# Reading a nanobody interface on a bacterial monooxygenase

The starting design is a 122-residue nanobody that sits across a helical face and a neighbouring strand of its target, an antibiotic biosynthesis monooxygenase from Bacillales. All structures and binding effects here are computed predictions, not experimental findings.

Target sequence: MIIIHAKMTIDSTKEAKFLEEMTSLLELSRAEEGNISYDLTKQTDRENEFIMLEIWKDVNAVTAHNTSAHFTAFAEKAKDYLTAPIQINLFEANKLK

Starting nanobody: QVQLAESGGGLVQAGGSLRLSCAASGRTGRWYTMGWFRQAPGKERDFVAGIFVIFGSTYYADSVKGRFTITRDNYKNTLYLQMDSLKPEDTAVYYCKGMLLDDDGRLLGLVWGQGTLVTVSS

Predicted complex (target, then binder):
């Protein structure tokens, strides 16, 4: 099981458009066979920070996601919304409960 | 200033084989995932095969599974696509793509090659 935390620091003036465009990414990523969960979260104490919390079946599922049309389109547009590069942290894990 | 350059395309008869190469050059960074895509005339760019560089795990489109093999030489920093049992429907421009990270896991960008033409004659 693979867990990904992708931190996104956005231009706060573009938050509404960013969230609008995230709708397609969320829907299509959740439809991938190897996706367990795919959740966009916002920091409660930092106005411009979002974290995508992702759980994938295995590394093959992550490979499929990273090469998907919907992820590729998002990543190429990301510079229009982001004020810093996406920070990706990846964990191999077993669910205990 | 990272670049990807494909080579190995050409004309081949159905049932034949080709090996594509994608040489990476430029400044430092780590490839997170890399892959091959193709675009047939009048079609959208389609996924062919991908590799998760750190783990070496691979993923294939159903249309090429069992016929194509993606590999990577970490020493040469080169991605390969071995294409066996080629069919006329495999005719396309083939593109190499990579996701580039820095040492801290920051996404530096997506890098595309310029493409190499594969033509499979019947």
């Amino acid at each position: 099981m693979i867990i990904i935390h992708a931190k996104m620091t956005i231009d706060s003036t573009k938050e509404a458009k960013f969230l609008e465009e995230m709708t397609s990414l969320l829907e299509l990523s959740r439809a991938e066979e190897g996706n367990i969960s795919y959740d966009l979260t916002k920091q409660t104490d930092r106005e411009n920070e979002f974290i995508m919390l992702e759980i994938w079946k295995d590394v093959n599922a992550v490979t499929a996601h990273n090469t998907s049309a919907h992820f590729t389109a998002f990543a190429e547009k990301a510079k229009d919304y982001l004020t810093a590069p996406i920070q990706i942290n990846l964990f191999e894990a077993n669910k205990l409960k | 200033q990272v670049q990807l350059a494909e080579s190995g395309g050409g004309l081949v008869q159905a049932g034949g084989s080709l090996r594509l190469s994608c040489a990476a050059s430029g400044r430092t960074g780590r490839w997170y995932t890399m892959g091959w895509f193709r675009q047939a005339p009048g079609k959208e760019r389609d996924f062919v095969a991908g590799i998760f560089v750190i783990f070496g795990s691979t993923y294939y489109a159903d249309s090429v599974k069992g016929r194509f093999t993606i590999t990577r030489d970490n020493y040469k920093n080169t991605l390969y696509l071995q294409m066996d049992s080629l069919k006329p429907e495999d005719t396309a421009v083939y593109y190499c793509k990579g996701m580039l990270l820095d040492d801290d896991g920051r996404l530096l960008g997506l890098v595309w090659g310029q493409g190499t033409l594969v033509t499979v004659s019947s």

Numbering runs sequentially along each chain and follows no antibody scheme. The binder's CDR3 loop pairs its backbone with target Ile86 and Ile88, while its CDR1 and CDR2 loops lay aromatic rings on a nonpolar patch formed by target Val59, Val62 and Leu90. On the helical face, the binder's framework residues Phe37 and Phe47 meet target Thr67, and its Trp112 hydrogen-bonds to target Glu76.

Each candidate adds a pair of edits to the current lead, initially this starting design, so explanations involving either edit alone are inferences.

## The helical face and the strand edge

For the Gly50→Glu and Leu110→Tyr candidate, in which direction does binding change, if at all?

Predicted binding deteriorates sharply. Binder Gly50 lies just within reach of target Thr63 and Thr67, and binder Leu110 rests on target Thr72, Ala75 and Glu76. The candidate has no reliable pose, but a buried glutamate or an oversized ring could crowd these helices. The starting design stays.

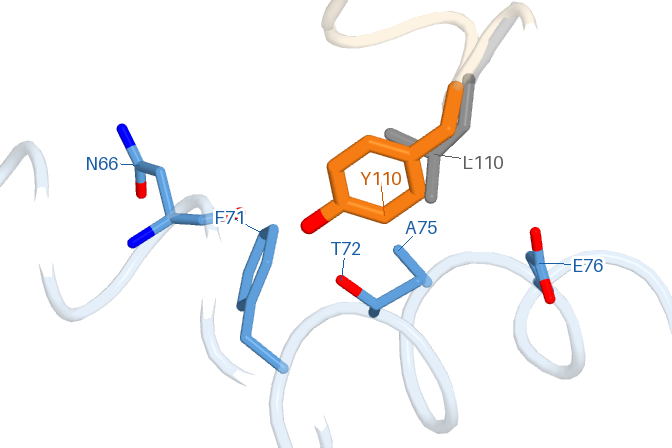
Leu110→Tyr is overlaid on the earlier pose near target Thr72, Ala75 and Glu76, with the old side chain gray, the new one orange and target residues blue. Here and below, any dashes link polar atoms that lie close in one sampled model; the discussion ignores those that don't recur across predictions.

Is Thr33→Ser with Arg106→Gln beneficial, detrimental or neutral?

Detrimental, the prediction says, and neither edit is kept. Binder Thr33 leans on target Asn66, and binder Arg106 on target Pro85. Both replacements offer less carbon surface for packing, a possible cause, although their own contacts are uncertain.

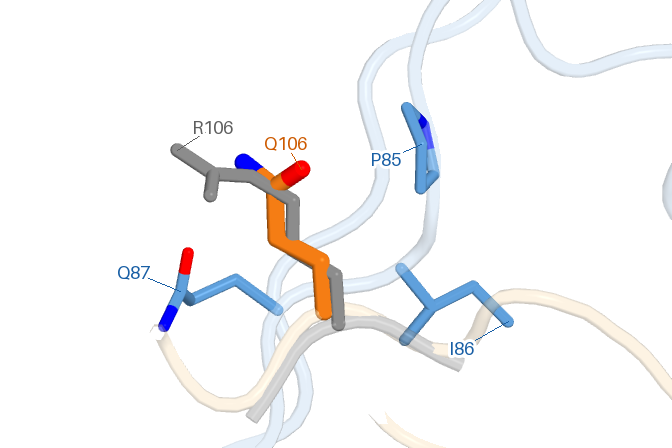
Arg106→Gln appears beside target Pro85, Ile86 and Gln87.

What happens to binding when the binder carries Tyr32→Met and Gly105→Val?

It is expected to weaken, so the current lead stands. Binder Tyr32 covers target Leu90, and binder Gly105 makes a backbone hydrogen bond with target Ile88. No dependable pose emerges. Methionine gives up the flat ring, and branched valine may strain a backbone shape that glycine adopts easily.

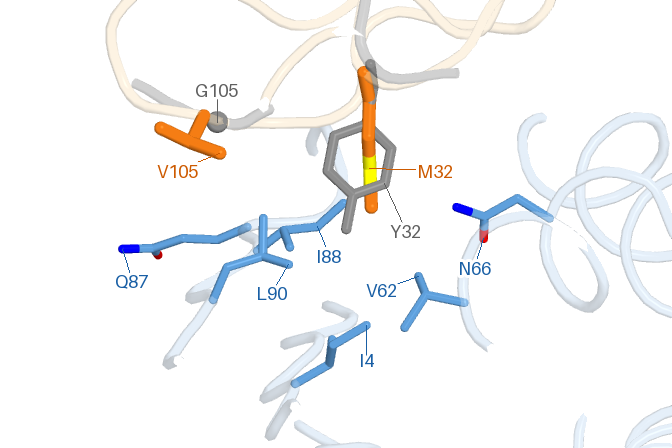
Tyr32→Met and Gly105→Val are shown with target Asn66, Gln87, Ile88 and Leu90.

Which way, if any, do Gly50→Thr and Lys97→Asn move binding?

Modelled binding declines, and the pair is dropped. Binder Lys97 hydrogen-bonds to the target's Thr72 and Asn66 backbone. Asparagine may be too short to reach them, while threonine adds bulk near target Thr63 and Thr67. The candidate cannot be placed well enough to check either idea.

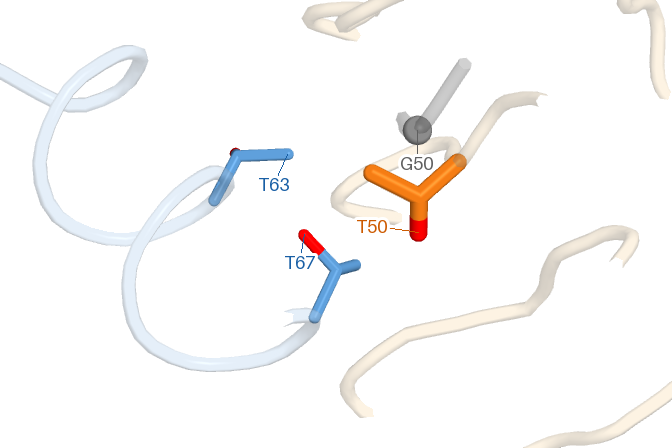
Gly50→Thr is drawn with target Thr63 and Thr67.

## The nonpolar patch and the loop around target Pro85

Would you call Phe52→Met with Arg106→Glu beneficial, detrimental or neutral?

Detrimental by computation, leaving the current lead unchanged. Binder Phe52 spans target Val59, Val62 and Leu90. Methionine keeps the nonpolar character in a different shape, while glutamate reverses the charge beside target Pro85. Without a trustworthy pose, either remains a possible cause.

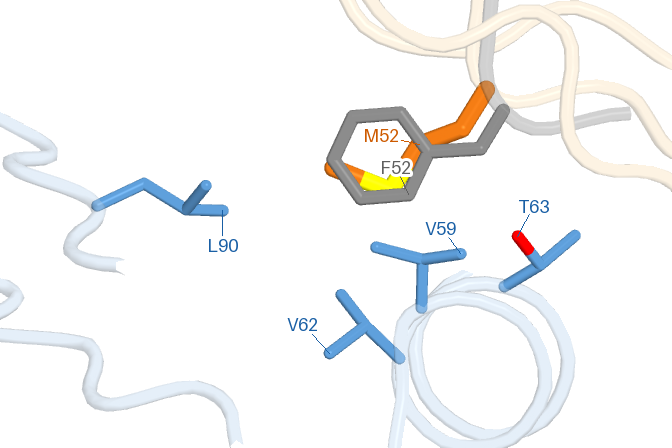
Phe52→Met is shown among target Val59, Val62, Thr63 and Leu90.

What becomes of binding with Phe55→Leu and Leu107→Ser?

It is predicted to fall, and both edits are discarded. Binder Phe55 touches target Val59 and Leu90, while binder Leu107 meets target Ile86 through both packing and a backbone hydrogen bond. The new arrangement is uncertain, but small, polar serine seems a poor cover for isoleucine.

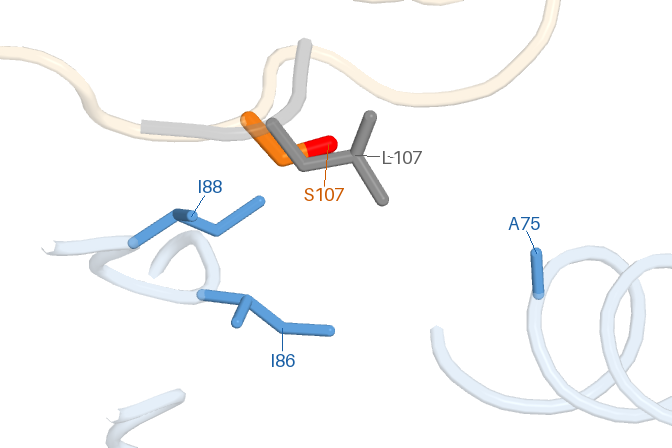
Leu107→Ser appears with target Ala75, Ile86 and Ile88.

For Tyr32→Val with Asp104→Tyr, what is the direction of any change in binding?

Computed binding goes down, so the starting design remains. Valine may fall short of target Leu90, and a bulky tyrosine may disturb the bond from binder Asp104's backbone to target Gln87. There is no reliable pose to confirm this.

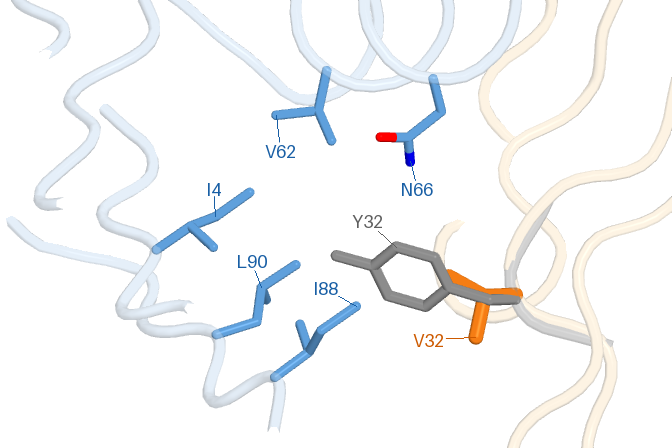
Tyr32→Val is overlaid on the earlier pose near target Val62, Asn66, Ile88 and Leu90.

Are Arg106→Phe and Leu110→Val together beneficial, detrimental or neutral?

Strongly detrimental in the prediction, and neither is retained. The candidate's placement is unresolved. A ring could reasonably replace arginine against target Pro85, so suspicion leans toward the shorter valine, which may not span target Thr72, Ala75 and Glu76 as leucine does.

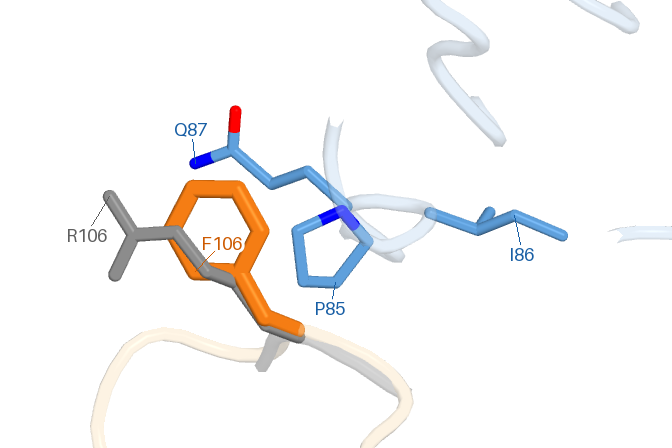
Arg106→Phe is drawn beside target Pro85, Ile86 and Gln87.

What happens to binding when the binder carries Ile54→Arg and Arg106→Tyr?

It is predicted to improve greatly, and this candidate becomes the current lead. Binder Tyr106 keeps arginine's contact with target Pro85 and extends to Gln87, plausibly because a flat ring lies well along this stretch. Binder position 54 makes no lasting contact before or after, so contacts cannot explain any contribution it makes.

Elsewhere, binder Ser57 gains a hydrogen bond to the backbone of target Asn60. Binder Phe55 leaves target Leu90, and binder Lys97 loses its bond to target Asn66, suggesting that those contacts are dispensable.

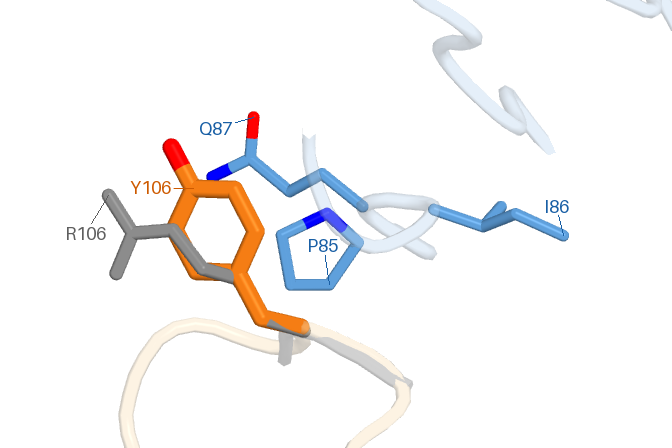
Arg106→Tyr is drawn beside target Pro85, Ile86 and Gln87.

## Around target Leu90 and Ile86

In which direction, if any, do Tyr32→Trp and Thr58→Val shift binding?

Modelled binding drops steeply, and the current lead holds. Tryptophan preserves tyrosine's packing against target Ile88 and Leu90 and adds a hydrogen bond to target Asn66. However, binder position 58 loses its backbone bond to target Asn60 and now only grazes it. That loss, or the cost of fitting a larger ring, may outweigh the gain.

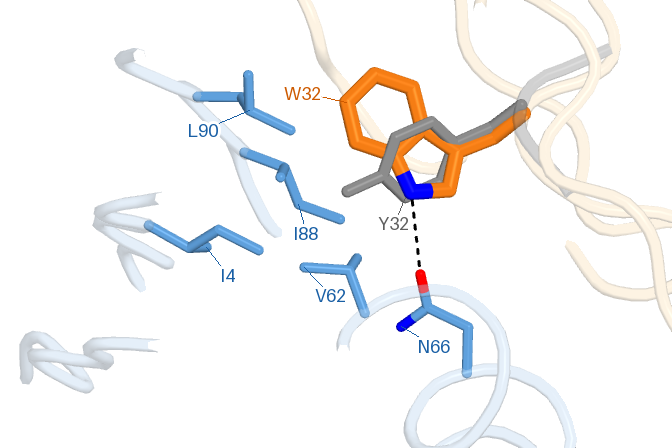
Tyr32→Trp is shown with target Val62, Asn66, Ile88 and Leu90.

Is Phe52→Tyr with Lys97→His beneficial, detrimental or neutral?

Very detrimental, as modelled, so the pair is set aside. No pose is dependable. Tyrosine would bring a hydroxyl into the greasy patch of target Val59, Val62 and Leu90, and histidine may miss the hydrogen bond that lysine makes to target Thr72.

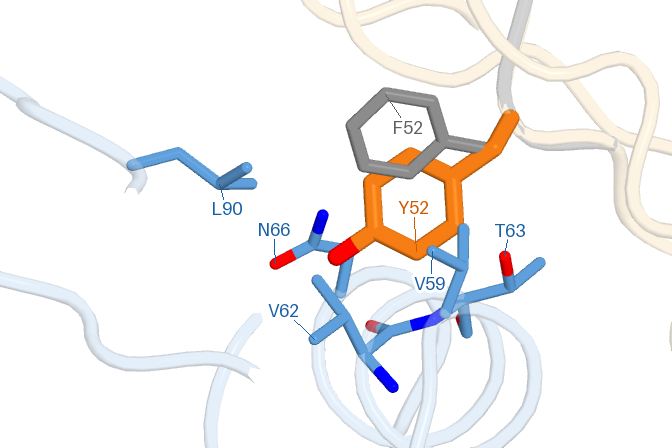
Phe52→Tyr is overlaid on the earlier pose near target Val59, Val62 and Leu90.

How does binding respond to Tyr32→Phe and Tyr106→Gly?

It is expected to weaken greatly, and neither edit survives. Binder Phe32 touches target Asn66 and Leu90 but leaves Ile88. Glycine only skims target Pro85 and Gln87, where the ring lay, and may loosen the loop. Consistent with that, binder Asp104 loses its backbone bond to target Gln87. Binder Ser57 also loses its bond to target Asn60.

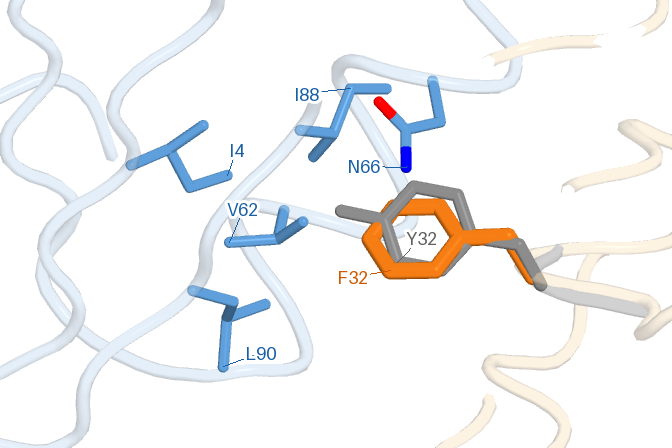
Tyr32→Phe appears among target Asn66, Ile88 and Leu90.

For Arg30→Tyr with Leu107→Phe, which way does binding move, if at all?

Predicted binding stays about level, and the current lead is retained. Binder Phe107 keeps the packing and backbone bond with target Ile86 and also reaches target Ala75. Binder position 30 has no persistent contact in either form. The site seems to accept a larger nonpolar side chain without clearly rewarding it.

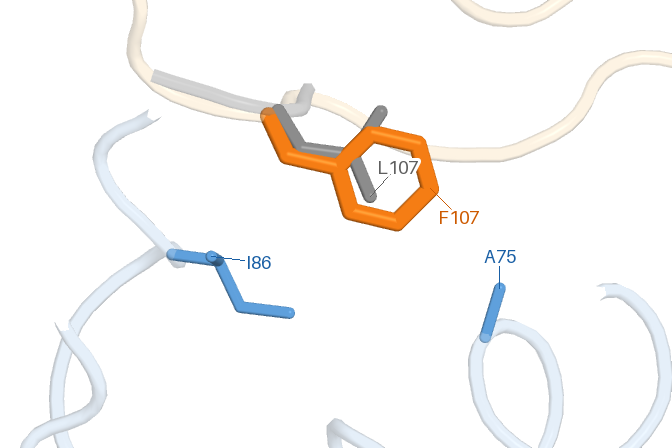
Leu107→Phe is shown with target Ala75 and Ile86.

## Around target Asn66 and Asn89

Is Thr33→Val with Gly105→Asn beneficial, detrimental or neutral?

Beneficial in the prediction, and both edits enter the current lead. Binder Asn105 preserves the backbone pairing with target Ile88 and adds a hydrogen bond to target Asn89. Asparagine tolerates many of the turn shapes that suit glycine, which may explain the fit. Binder Val33 gives up the hydrogen bond that threonine makes to target Asn66 in the preceding lead, but its similar shape maintains the packing.

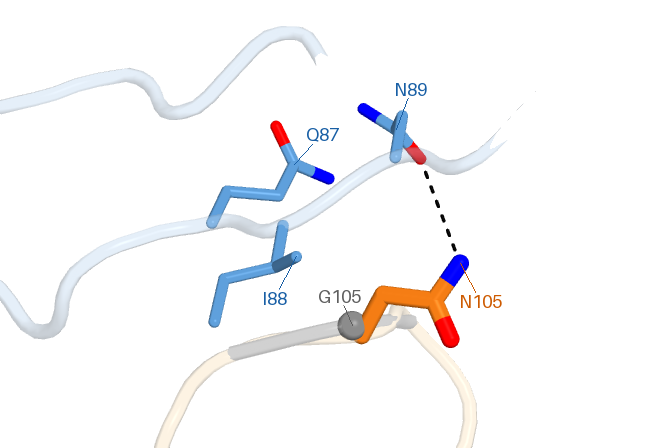
Gly105→Asn is drawn with target Gln87, Ile88 and Asn89.

What happens to binding when the binder carries Phe52→Met and Met99→Ile?

It is predicted to improve, making this candidate the current lead. Binder Met52 holds target Val62 and Leu90 but releases Val59. Binder Ile99 keeps methionine's contacts with target Asn66 and Phe71, using a less flexible side chain. Binder Tyr32 now packs against and hydrogen-bonds to target Asn66, while binder Ser57 switches its bond from target Asn60 to Thr63.

The gain may reflect this wider settling. Phe52→Met fares worse alongside Arg106→Glu in the starting design, so the accompanying changes appear to matter.

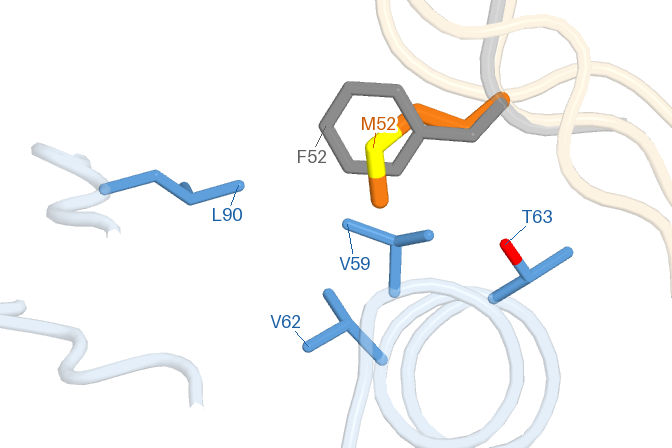
Phe52→Met appears among target Val59, Val62, Thr63 and Leu90.

For Ser57→Thr with Lys97→Asn, what is the direction of any change in binding?

Computed binding deteriorates sharply, and the pair is dropped. Binder Ser57 nestles against target Val59 and Asn60 while bonding to Thr63, perhaps leaving no room for another methyl group. Asparagine may again fall short of target Thr72. The new contacts cannot be assigned reliably.

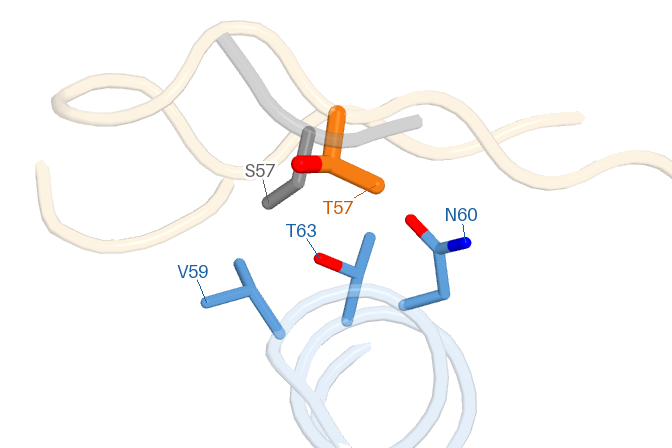
Ser57→Thr is shown beside target Val59, Asn60 and Thr63.

Would Tyr32→Phe with Asn105→Gly be beneficial, detrimental or neutral?

Strongly detrimental by computation, so the current lead stands. Binder Phe32 still covers target Ile88 and Leu90 but loses both packing and hydrogen bonding with target Asn66. Glycine keeps the backbone pairing but forfeits the bond to target Asn89, and binder Thr58 loses its bond to target Asn60. Together, these polar contacts appear to matter considerably.

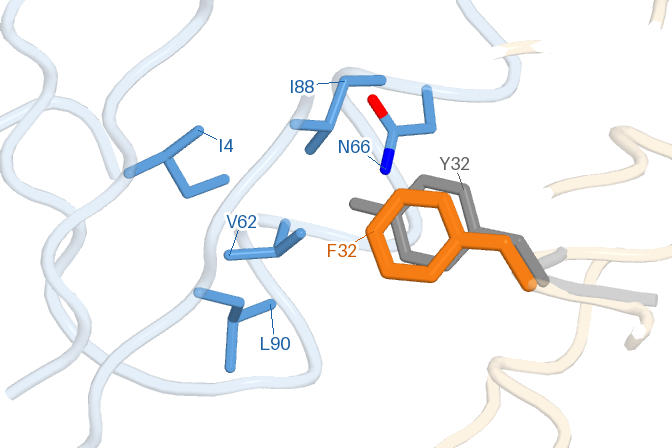
Tyr32→Phe is drawn with target Asn66, Ile88 and Leu90.

What becomes of binding with Val33→Leu and Asn105→Gln?

It is expected to fall steeply, and neither edit is kept. Binder Gln105 retains the backbone pairing but misses target Asn89, despite carrying the same amide group. Binder Leu33 spreads beyond target Asn66 to Thr63 and Thr67, possibly displacing its neighbours: among other shifts, binder Met52 moves from target Leu90 to Thr63, and binder Thr58 loses its bond to target Asn60.

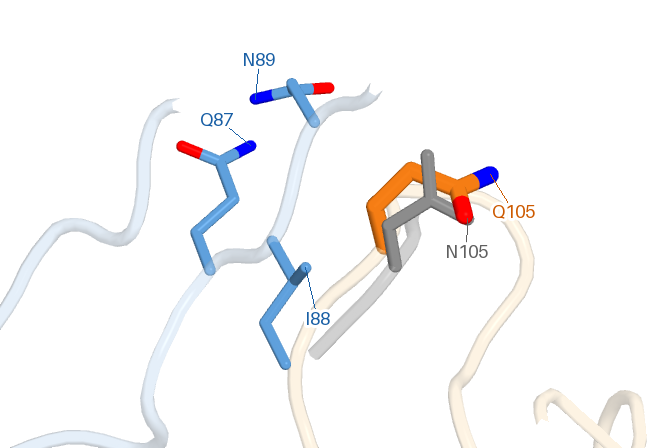
Asn105→Gln appears beside target Gln87, Ile88 and Asn89.

Which way, if any, do Ile99→Thr and Leu101→Ser move binding?

Predicted binding worsens greatly, leaving the current lead in place. Binder Thr99 loses steady contact with target Asn66 and Phe71, and binder Ser101 loses leucine's light touch on target Ile88. Binder Leu107 also slides from target Ile86 to Ile88. Smaller, polar side chains probably leave this largely nonpolar region underfilled.

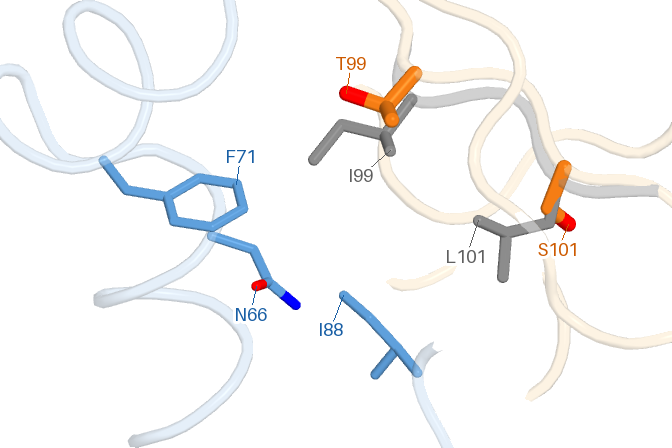
Ile99→Thr and Leu101→Ser are shown with target Asn66, Phe71 and Ile88.

## The whole interface

The best design carries Thr33→Val, Phe52→Met, Ile54→Arg, Met99→Ile, Gly105→Asn and Arg106→Tyr. It is predicted to bind far better than the starting design, and its interface is modelled with confidence.

Final nanobody: QVQLAESGGGLVQAGGSLRLSCAASGRTGRWYVMGWFRQAPGKERDFVAGIMVRFGSTYYADSVKGRFTITRDNYKNTLYLQMDSLKPEDTAVYYCKGILLDDDNYLLGLVWGQGTLVTVSS

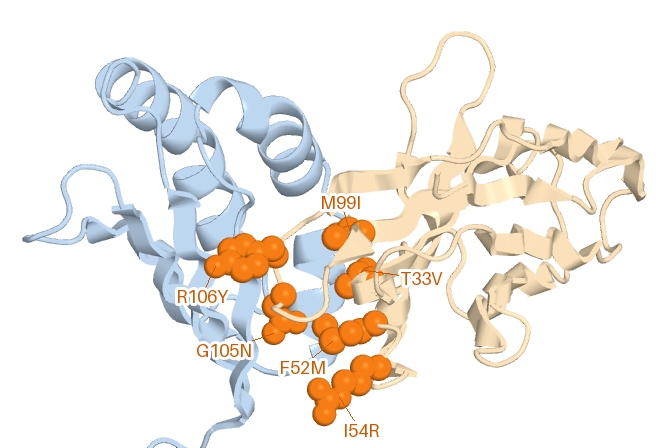
The final complex shows the target in pale blue and the binder in pale orange, with side chains that differ from the start as orange spheres.

Along the target's strand edge, the predictions favor backbone pairing through binder positions 105 and 107. They pair it with asparagine at 105 to reach target Asn89, tyrosine at 106 over target Pro85 and Gln87, and leucine or phenylalanine at 107 against target Ile86.

Between strand and helices, they favor binder Tyr32, which combines nonpolar packing with a hydrogen bond to target Asn66, and fitted nonpolar side chains at binder positions 33, 52 and 99. On the helical face, the favored binders keep small Gly50 and Ser57, long Lys97 for target Thr72, Leu110 and the framework aromatics.

With the caution that every edit comes paired with another, the predictions argue against extra bulk at binder positions 33, 50 and 57, small polar residues at 99 and 107, shortening Lys97, and replacing Tyr32 or Leu110. They favor side chains that add a contact while leaving the backbone hydrogen bonds along the strand intact.